# Changing a minibinder against a Dabb family protein

The target is a Dabb family protein from Oceanispirochaeta.

Target sequence: MIKHVVMWTLKDKTKAEELKKAIDSMKGKISSLTDIECGINYNENADCDLVLISMHKTRQDLDAYQVDPIHKEVGVLIGGSVSSRHAVDFEY

Starting binder sequence: SKLMAKRLAKNLKIFKERKEELLKEYKNASPSDFIDEEFMVIKDKGVLRLVAEEMNRAVRKLPEGQTLSKMSNEDLVKMMENAFEKAIKEEASQ

In silico complex, binder last:
Amino acid sequence: MIKHVVMWTLKDKTKAEELKKAIDSMKGKISSLTDIECGINYNENADCDLVLISMHKTRQDLDAYQVDPIHKEVGVLIGGSVSSRHAVDFEY
Amino acid sequence: SKLMAKRLAKNLKIFKERKEELLKEYKNASPSDFIDEEFMVIKDKGVLRLVAEEMNRAVRKLPEGQTLSKMSNEDLVKMMENAFEKAIKEEASQ
């Protein structure tokens, strides 16, 4: 099993709920995506504003998710909204 | 449709004009970040969806052990161009 963890800093922090809704909307709609959750950082002094945690059965599923049409529409929205991105992928 | 094929061809031309700038500007990006920047060039949502569908098919056909993380940015550009070309052929044929 694979976890894909991405943390972002937002250009406009007031967009966090909109982005979370878009990310959450992918749950159950992408065959290569086993599960997904999105969190908005409650800590005012934190380095990042938003986190995505996705789960995939295999590394090939993570790659397919990365280019899935549904993911790419959400990814373009996120990409226009963020000032930084950090990611880690790991087996569990 | 022939109309969608024309939209795809227009966007492929734009992508080809931008690809050398992408390779220079994002030479240090991770493969996933580079792919995101490639898709940011596509402003037409219908075109984006069809190109992403072809990219998804290409990824599912990668040889065992080959992953996006192992691909060079030049390979990713080629993959995107091939995805455009396949989508154009499919749409032109109805």

All structures and outcomes here are computed predictions, with no binding measurements behind them.

## 1. N56S

The mutant N56S is inferior to the starting design by the score. Binder Asn56, in helix 3, hydrogen bonds to the backbone of target Ala64, whereas with serine the binder cannot be placed reliably. Serine can also donate a hydrogen bond, but it may be too short to span this gap.

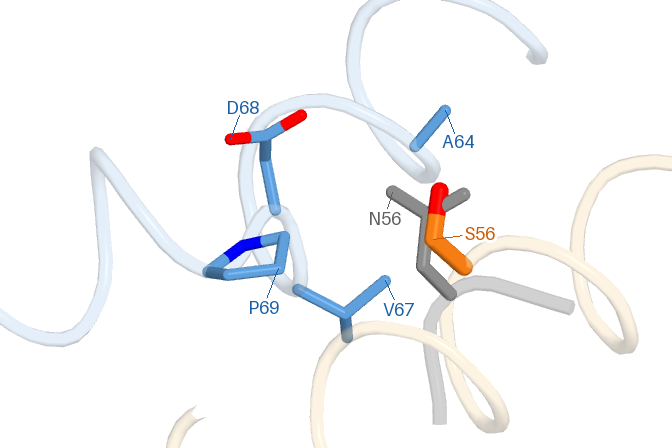
N56S is shown with the old side chain in gray, the new one in orange, and target Ala64, Val67, Asp68 and Pro69 in blue. These views use one predicted model apiece and draw its polar contacts as dashes; the text follows the consensus of the predictions, so the two can differ.

## 2. R60V

The calculation strongly disfavors R60V. In the starting binder, Arg60 of helix 3 makes a backbone hydrogen bond with target Gln60 and rests against target Ala64. The mutant yields no dependable model of the complex. Valine is short and branches close to the backbone, so it may cost both reach and helix stability.

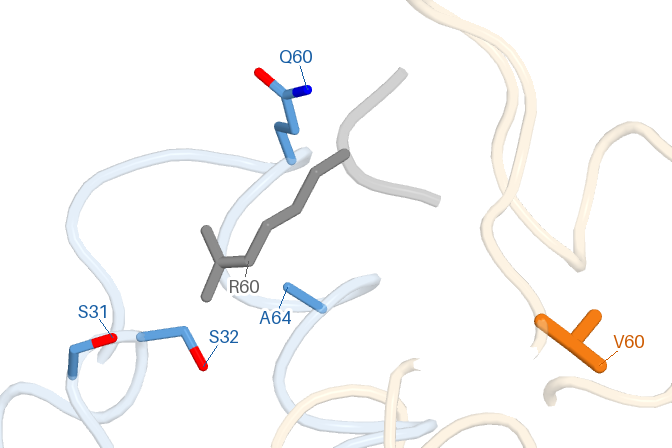
R60V is overlaid on the earlier design's pose, near target Ser31, Ser32, Gln60 and Ala64.

## 3. N56F

N56F is expected to reduce affinity relative to the start. Phenylalanine's side chain cannot reproduce the hydrogen bond from binder Asn56 to the backbone of target Ala64, and the binding arrangement becomes uncertain. Where serine seems too small, an aromatic ring may be too bulky.

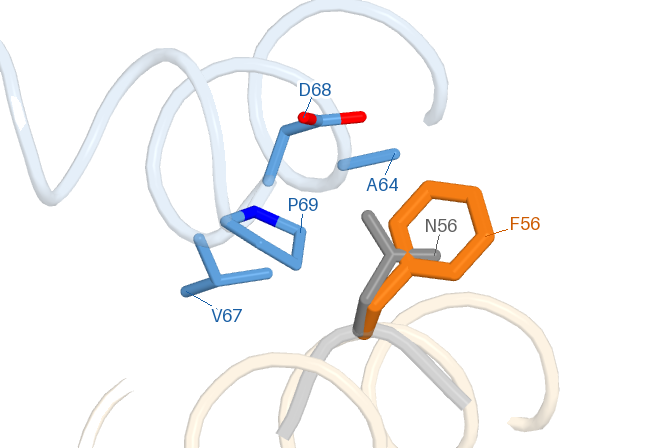
N56F appears beside target Ala64, Val67, Asp68 and Pro69.

## 4. A52F

By the score, A52F is inferior, so the starting design stays in place. Binder Ala52, in helix 3, fits against target Pro69 and Lys72; with phenylalanine, no trustworthy placement emerges. A methyl group lets two surfaces approach closely, and a ring probably pushes them apart.

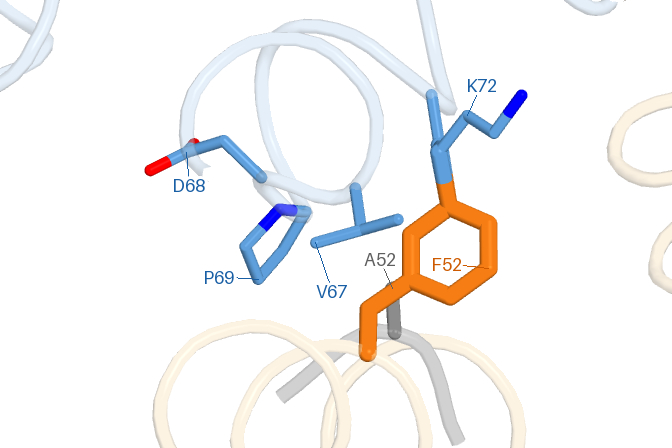
A52F is drawn with target Val67, Asp68, Pro69 and Lys72.

## 5. L68F

L68F is favored by the calculation and becomes the best design so far. Binder Leu68 lies in a loop, touching target Asp63 and making a backbone hydrogen bond with it. Phenylalanine keeps both interactions and also reaches target Val67, although binder Val59 loses its contact with that valine. The larger side chain plausibly covers this nonpolar spot more fully.

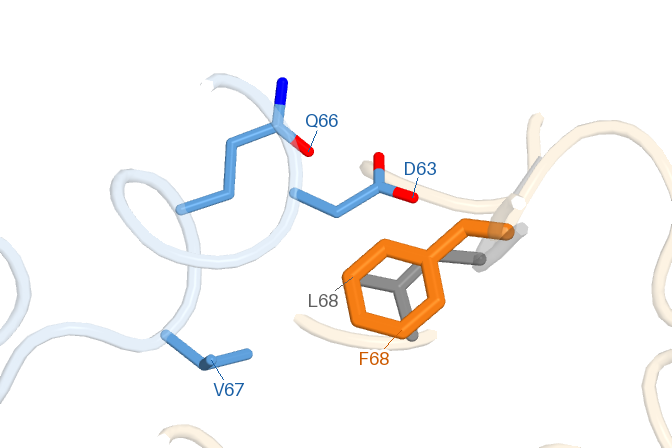
L68F is shown next to target Asp63, Gln66 and Val67.

## 6. N56L

Added to L68F, N56L is expected to enhance affinity and is carried forward. The hydrogen bond from binder Asn56 to the backbone of target Ala64 gives way to leucine packing against target Ala64 and Val67. Leucine resembles asparagine in size and branching but is nonpolar. Taken with serine and phenylalanine, this suggests a medium-sized space where hydrophobic contact is worth more than the hydrogen bond.

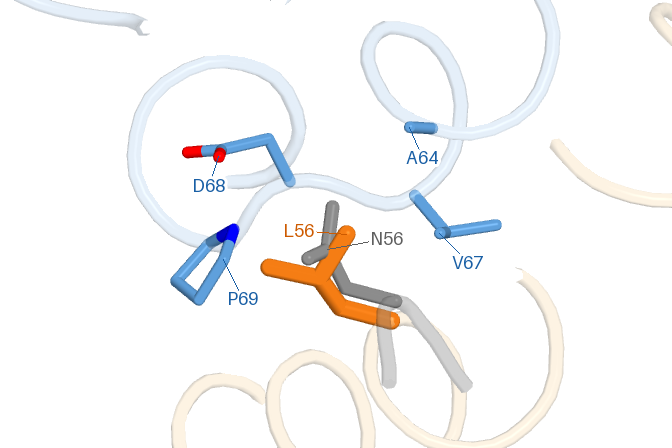
N56L is seen with target Ala64, Val67, Asp68 and Pro69.

## 7. D33E

Adding D33E gives a mutant that is superior by the score, making D33E+N56L+L68F the best design so far. Binder Asp33, in helix 2, touches target Arg85 and forms a salt bridge with it. Glutamate keeps the contact without the bridge, while the same arginine gains a hydrogen bond from binder Ser32 and a salt bridge from binder Asp36. The benefit may therefore come through the neighbors, a reason to look beyond the changed residue.

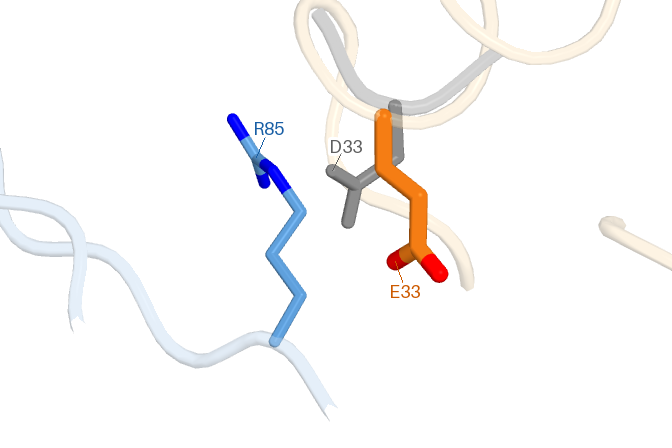
D33E is drawn beside target Arg85.

## 8. M55H

M55H is far inferior by the score to the best design so far. Binder Met55, in helix 3, lies against target Val67, but the histidine mutant has no reliable bound structure. A rigid, polar ring is probably a poor substitute for a flexible, nonpolar chain next to valine's methyl groups.

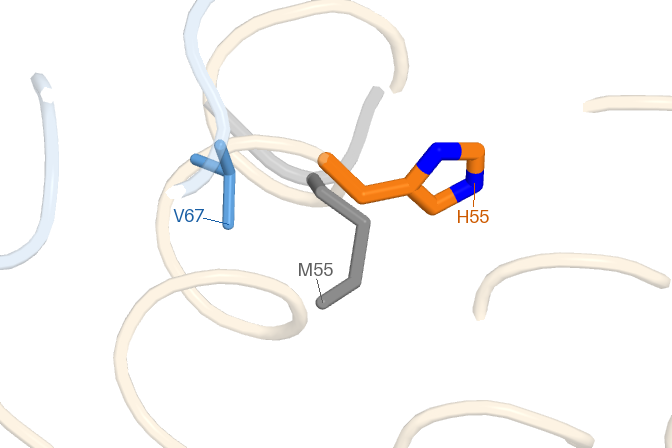
M55H is superimposed on the earlier design's pose, beside target Val67.

## 9. F39Q

A large reduction in affinity is expected from F39Q. Binder Phe39, in helix 2, leans on target Lys72, and glutamine leaves the binder's position unresolved. Lysine has a long hydrocarbon stem beneath its charged tip, which likely suits a broad nonpolar ring better than an amide.

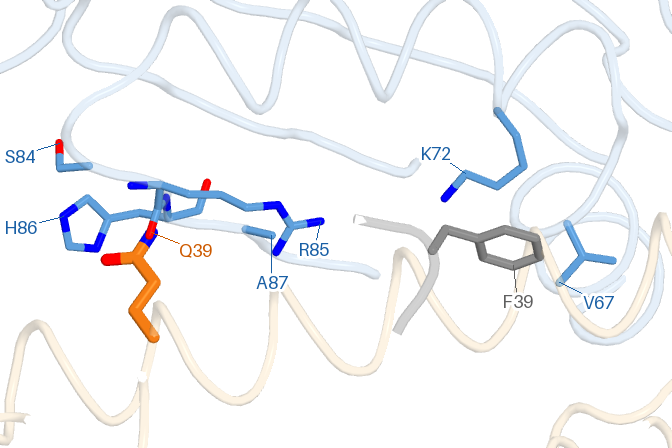
F39Q is laid over the earlier design's pose, among target residues including Val67, Lys72 and Arg85.

## 10. F39Y

F39Y is heavily disfavored by the calculation. Tyrosine retains the contact with target Lys72, and binder Ile35 gains one with target Val67. However, binder Asp36 loses its salt bridge to target Arg85, and binder Met40 and Leu48 lose contact with target Gly79 and Lys72, respectively. Accommodating the hydroxyl may shift the surrounding interface. Together with glutamine, this argues against added polarity here.

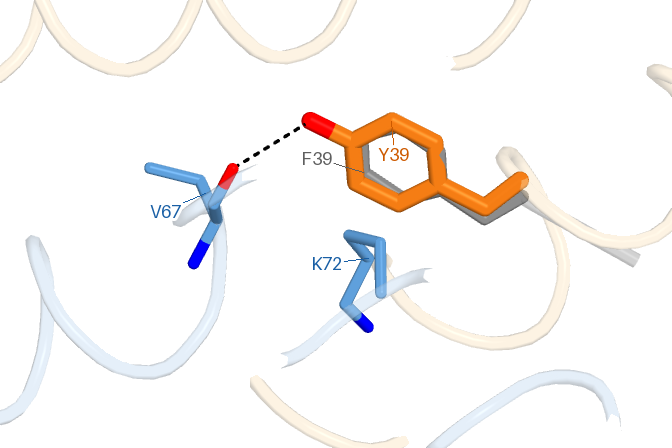
F39Y appears with target Val67 and Lys72.

## 11. L48M

The score is essentially unchanged by L48M, and leucine stays. Binder Leu48, in helix 3, contacts target Lys72, while methionine extends to target Glu73 and Val76 as well. The wider contact brings no evident benefit, perhaps because this position contributes little.

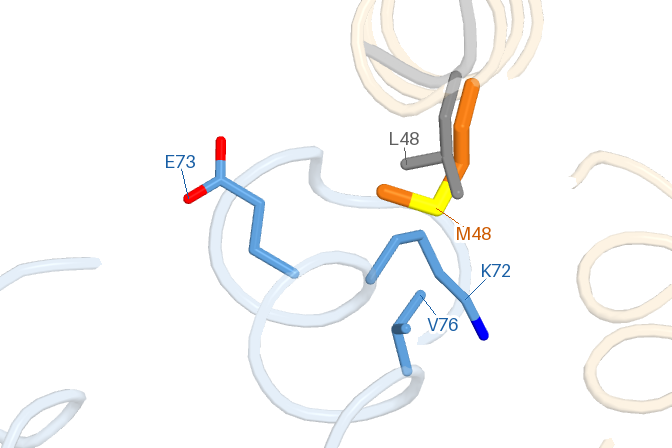
L48M is shown alongside target Lys72, Glu73 and Val76.

## 12. F68L

The reversion F68L is expected to reduce affinity, so binder Phe68 is retained. Leucine preserves the interactions with target Asp63 but no longer reaches target Val67. Binder Val59 regains contact with that valine, while binder Thr67 loses contact with target Arg59. The preference for phenylalanine thus holds with N56L and D33E present.

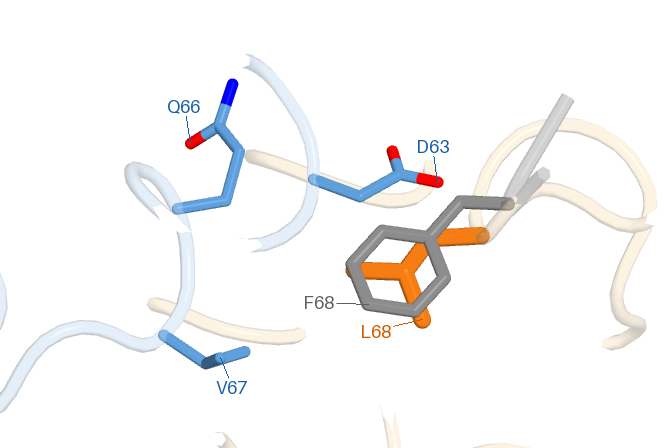
F68L is drawn near target Asp63, Gln66 and Val67.

## 13. L48V

The calculation is about neutral on L48V, which is not adopted. Binder Leu48 sits against target Lys72, whereas the shorter valine only grazes it. Since neither extending nor trimming the contact matters much, the position appears tolerant of different aliphatic side chains.

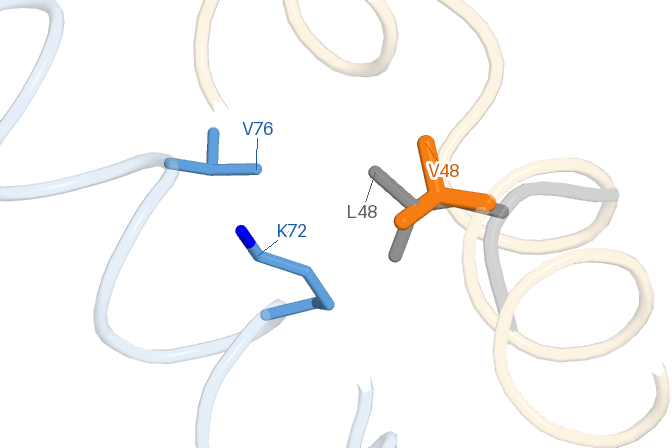
L48V is seen beside target Lys72 and Val76.

## 14. L56F

The mutant L56F is far inferior by the score. Binder Leu56 contacts target Ala64 and Val67, and phenylalanine keeps only the alanine contact. Backbone hydrogen bonding with target Gln60 also moves from binder Val59 to binder Pro63 and Gln66. This rearrangement suggests that the ring does not fit the space leucine fills, in agreement with N56F.

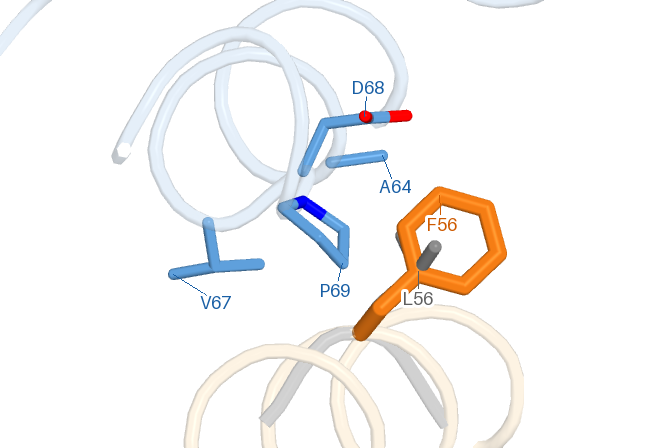
L56F is shown with target Ala64, Val67, Asp68 and Pro69.

## 15. R60H

R60H is expected to reduce affinity sharply. In the best design so far, binder Arg60 only brushes target Ser31, Gln60 and Ala64, yet histidine leaves no credible placement. Such light contacts do not explain the result. Arginine's charge or helix-forming tendency might matter, since both histidine and valine offer less of each.

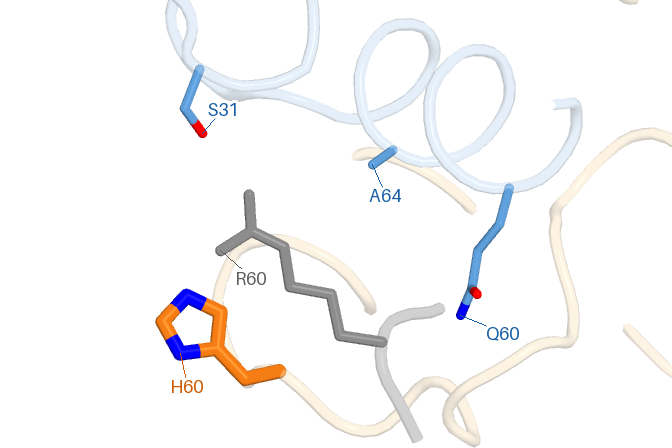
R60H is overlaid on the earlier design's pose, with target Ser31, Gln60 and Ala64.

## 16. R49I

With R49I, predicted affinity stays about level, and the change is not kept. Binder Arg49, in helix 3, skims target Pro69 and Glu73, while isoleucine packs against both. The backbone hydrogen bond with target Gln60 passes from binder Val59 to binder Pro63. As with L48M, added contact need not improve a design.

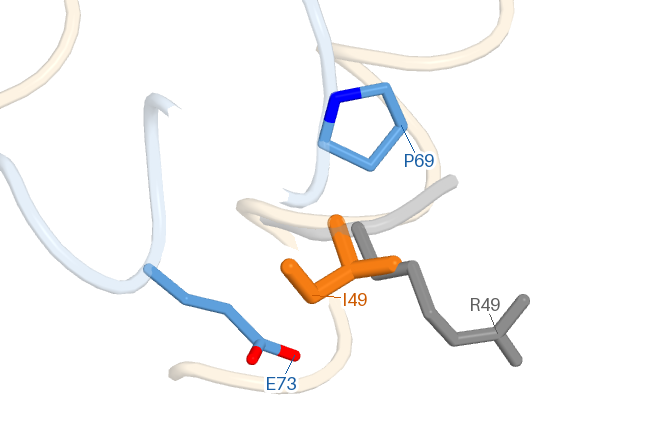
R49I appears next to target Pro69 and Glu73.

## 17. F68D

The calculation disfavors F68D by a wide margin. Binder Phe68 covers target Asp63 and Val67 and makes a backbone hydrogen bond with the former, whereas the mutant cannot be positioned with confidence. Aspartate removes the nonpolar surface and probably brings a repelling negative charge close to target Asp63.

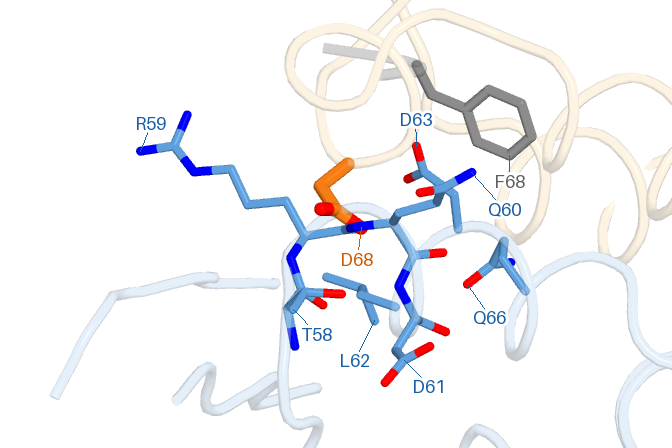
F68D is superimposed on the earlier design's pose, near target residues including Arg59, Gln60, Asp63 and Gln66.

## 18. M55F

By the score, M55F is greatly inferior. Like binder Met55, phenylalanine contacts target Val67. Elsewhere, target Arg85 loses its hydrogen bond with binder Ser32 and its salt bridge with binder Asp36, and binder Met40 leaves target Gly79. Nonpolar character alone seems insufficient: both rings tried here fare poorly, suggesting a need for methionine's slim, flexible shape.

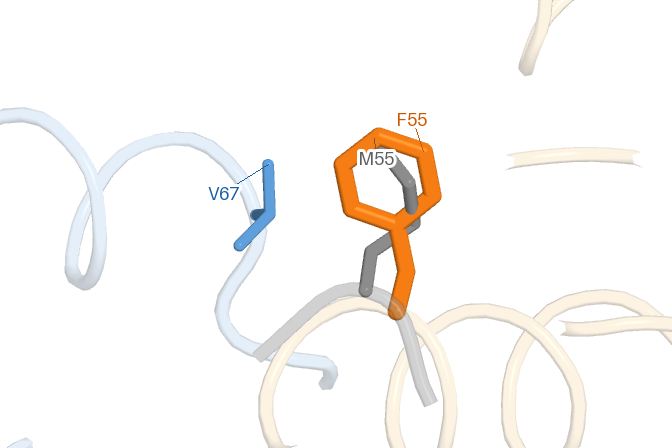
M55F is drawn beside target Val67.

## What this target wants from a binder

The best design overall is D33E+N56L+L68F. It is far superior to the start by the score, and its interface is predicted with confidence.

Final binder sequence: SKLMAKRLAKNLKIFKERKEELLKEYKNASPSEFIDEEFMVIKDKGVLRLVAEEMLRAVRKLPEGQTFSKMSNEDLVKMMENAFEKAIKEEASQ

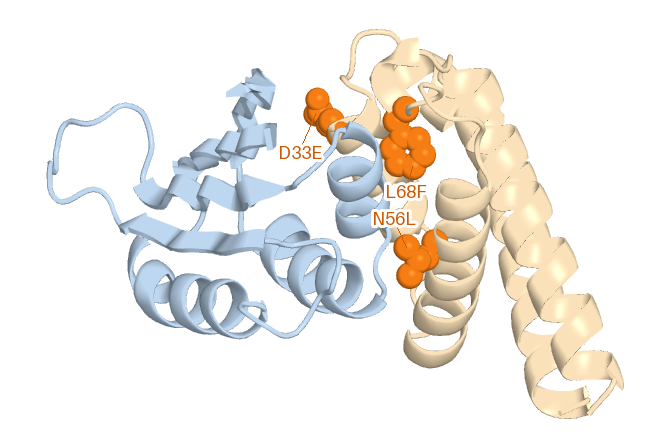
The whole final complex shows the target in pale blue and the binder in pale orange, with side chains that differ from the start as orange spheres.

The predictions favor well-fitted nonpolar side chains around target Ala64 and Val67. On the binder, this means flexible Met55, medium-sized Leu56 and aromatic Phe68, which also makes a backbone hydrogen bond with target Asp63. Nearby, they favor keeping small binder Ala52 against target Pro69 and the plain ring of binder Phe39 against target Lys72.

The favored polar contacts center on target Arg85, which touches binder Glu33, hydrogen bonds with binder Ser32 and forms a salt bridge with binder Asp36. That aspartate also pairs with target Lys72. Binder Arg60 is preferred despite its light contacts, while binder positions 48 and 49 tolerate the nonpolar changes tried without gaining from them.

On the binder, the calculations argue against rings at positions 52, 55 and 56, serine at 56, added polarity at 39, valine or histidine at 60, and negative charge at 68.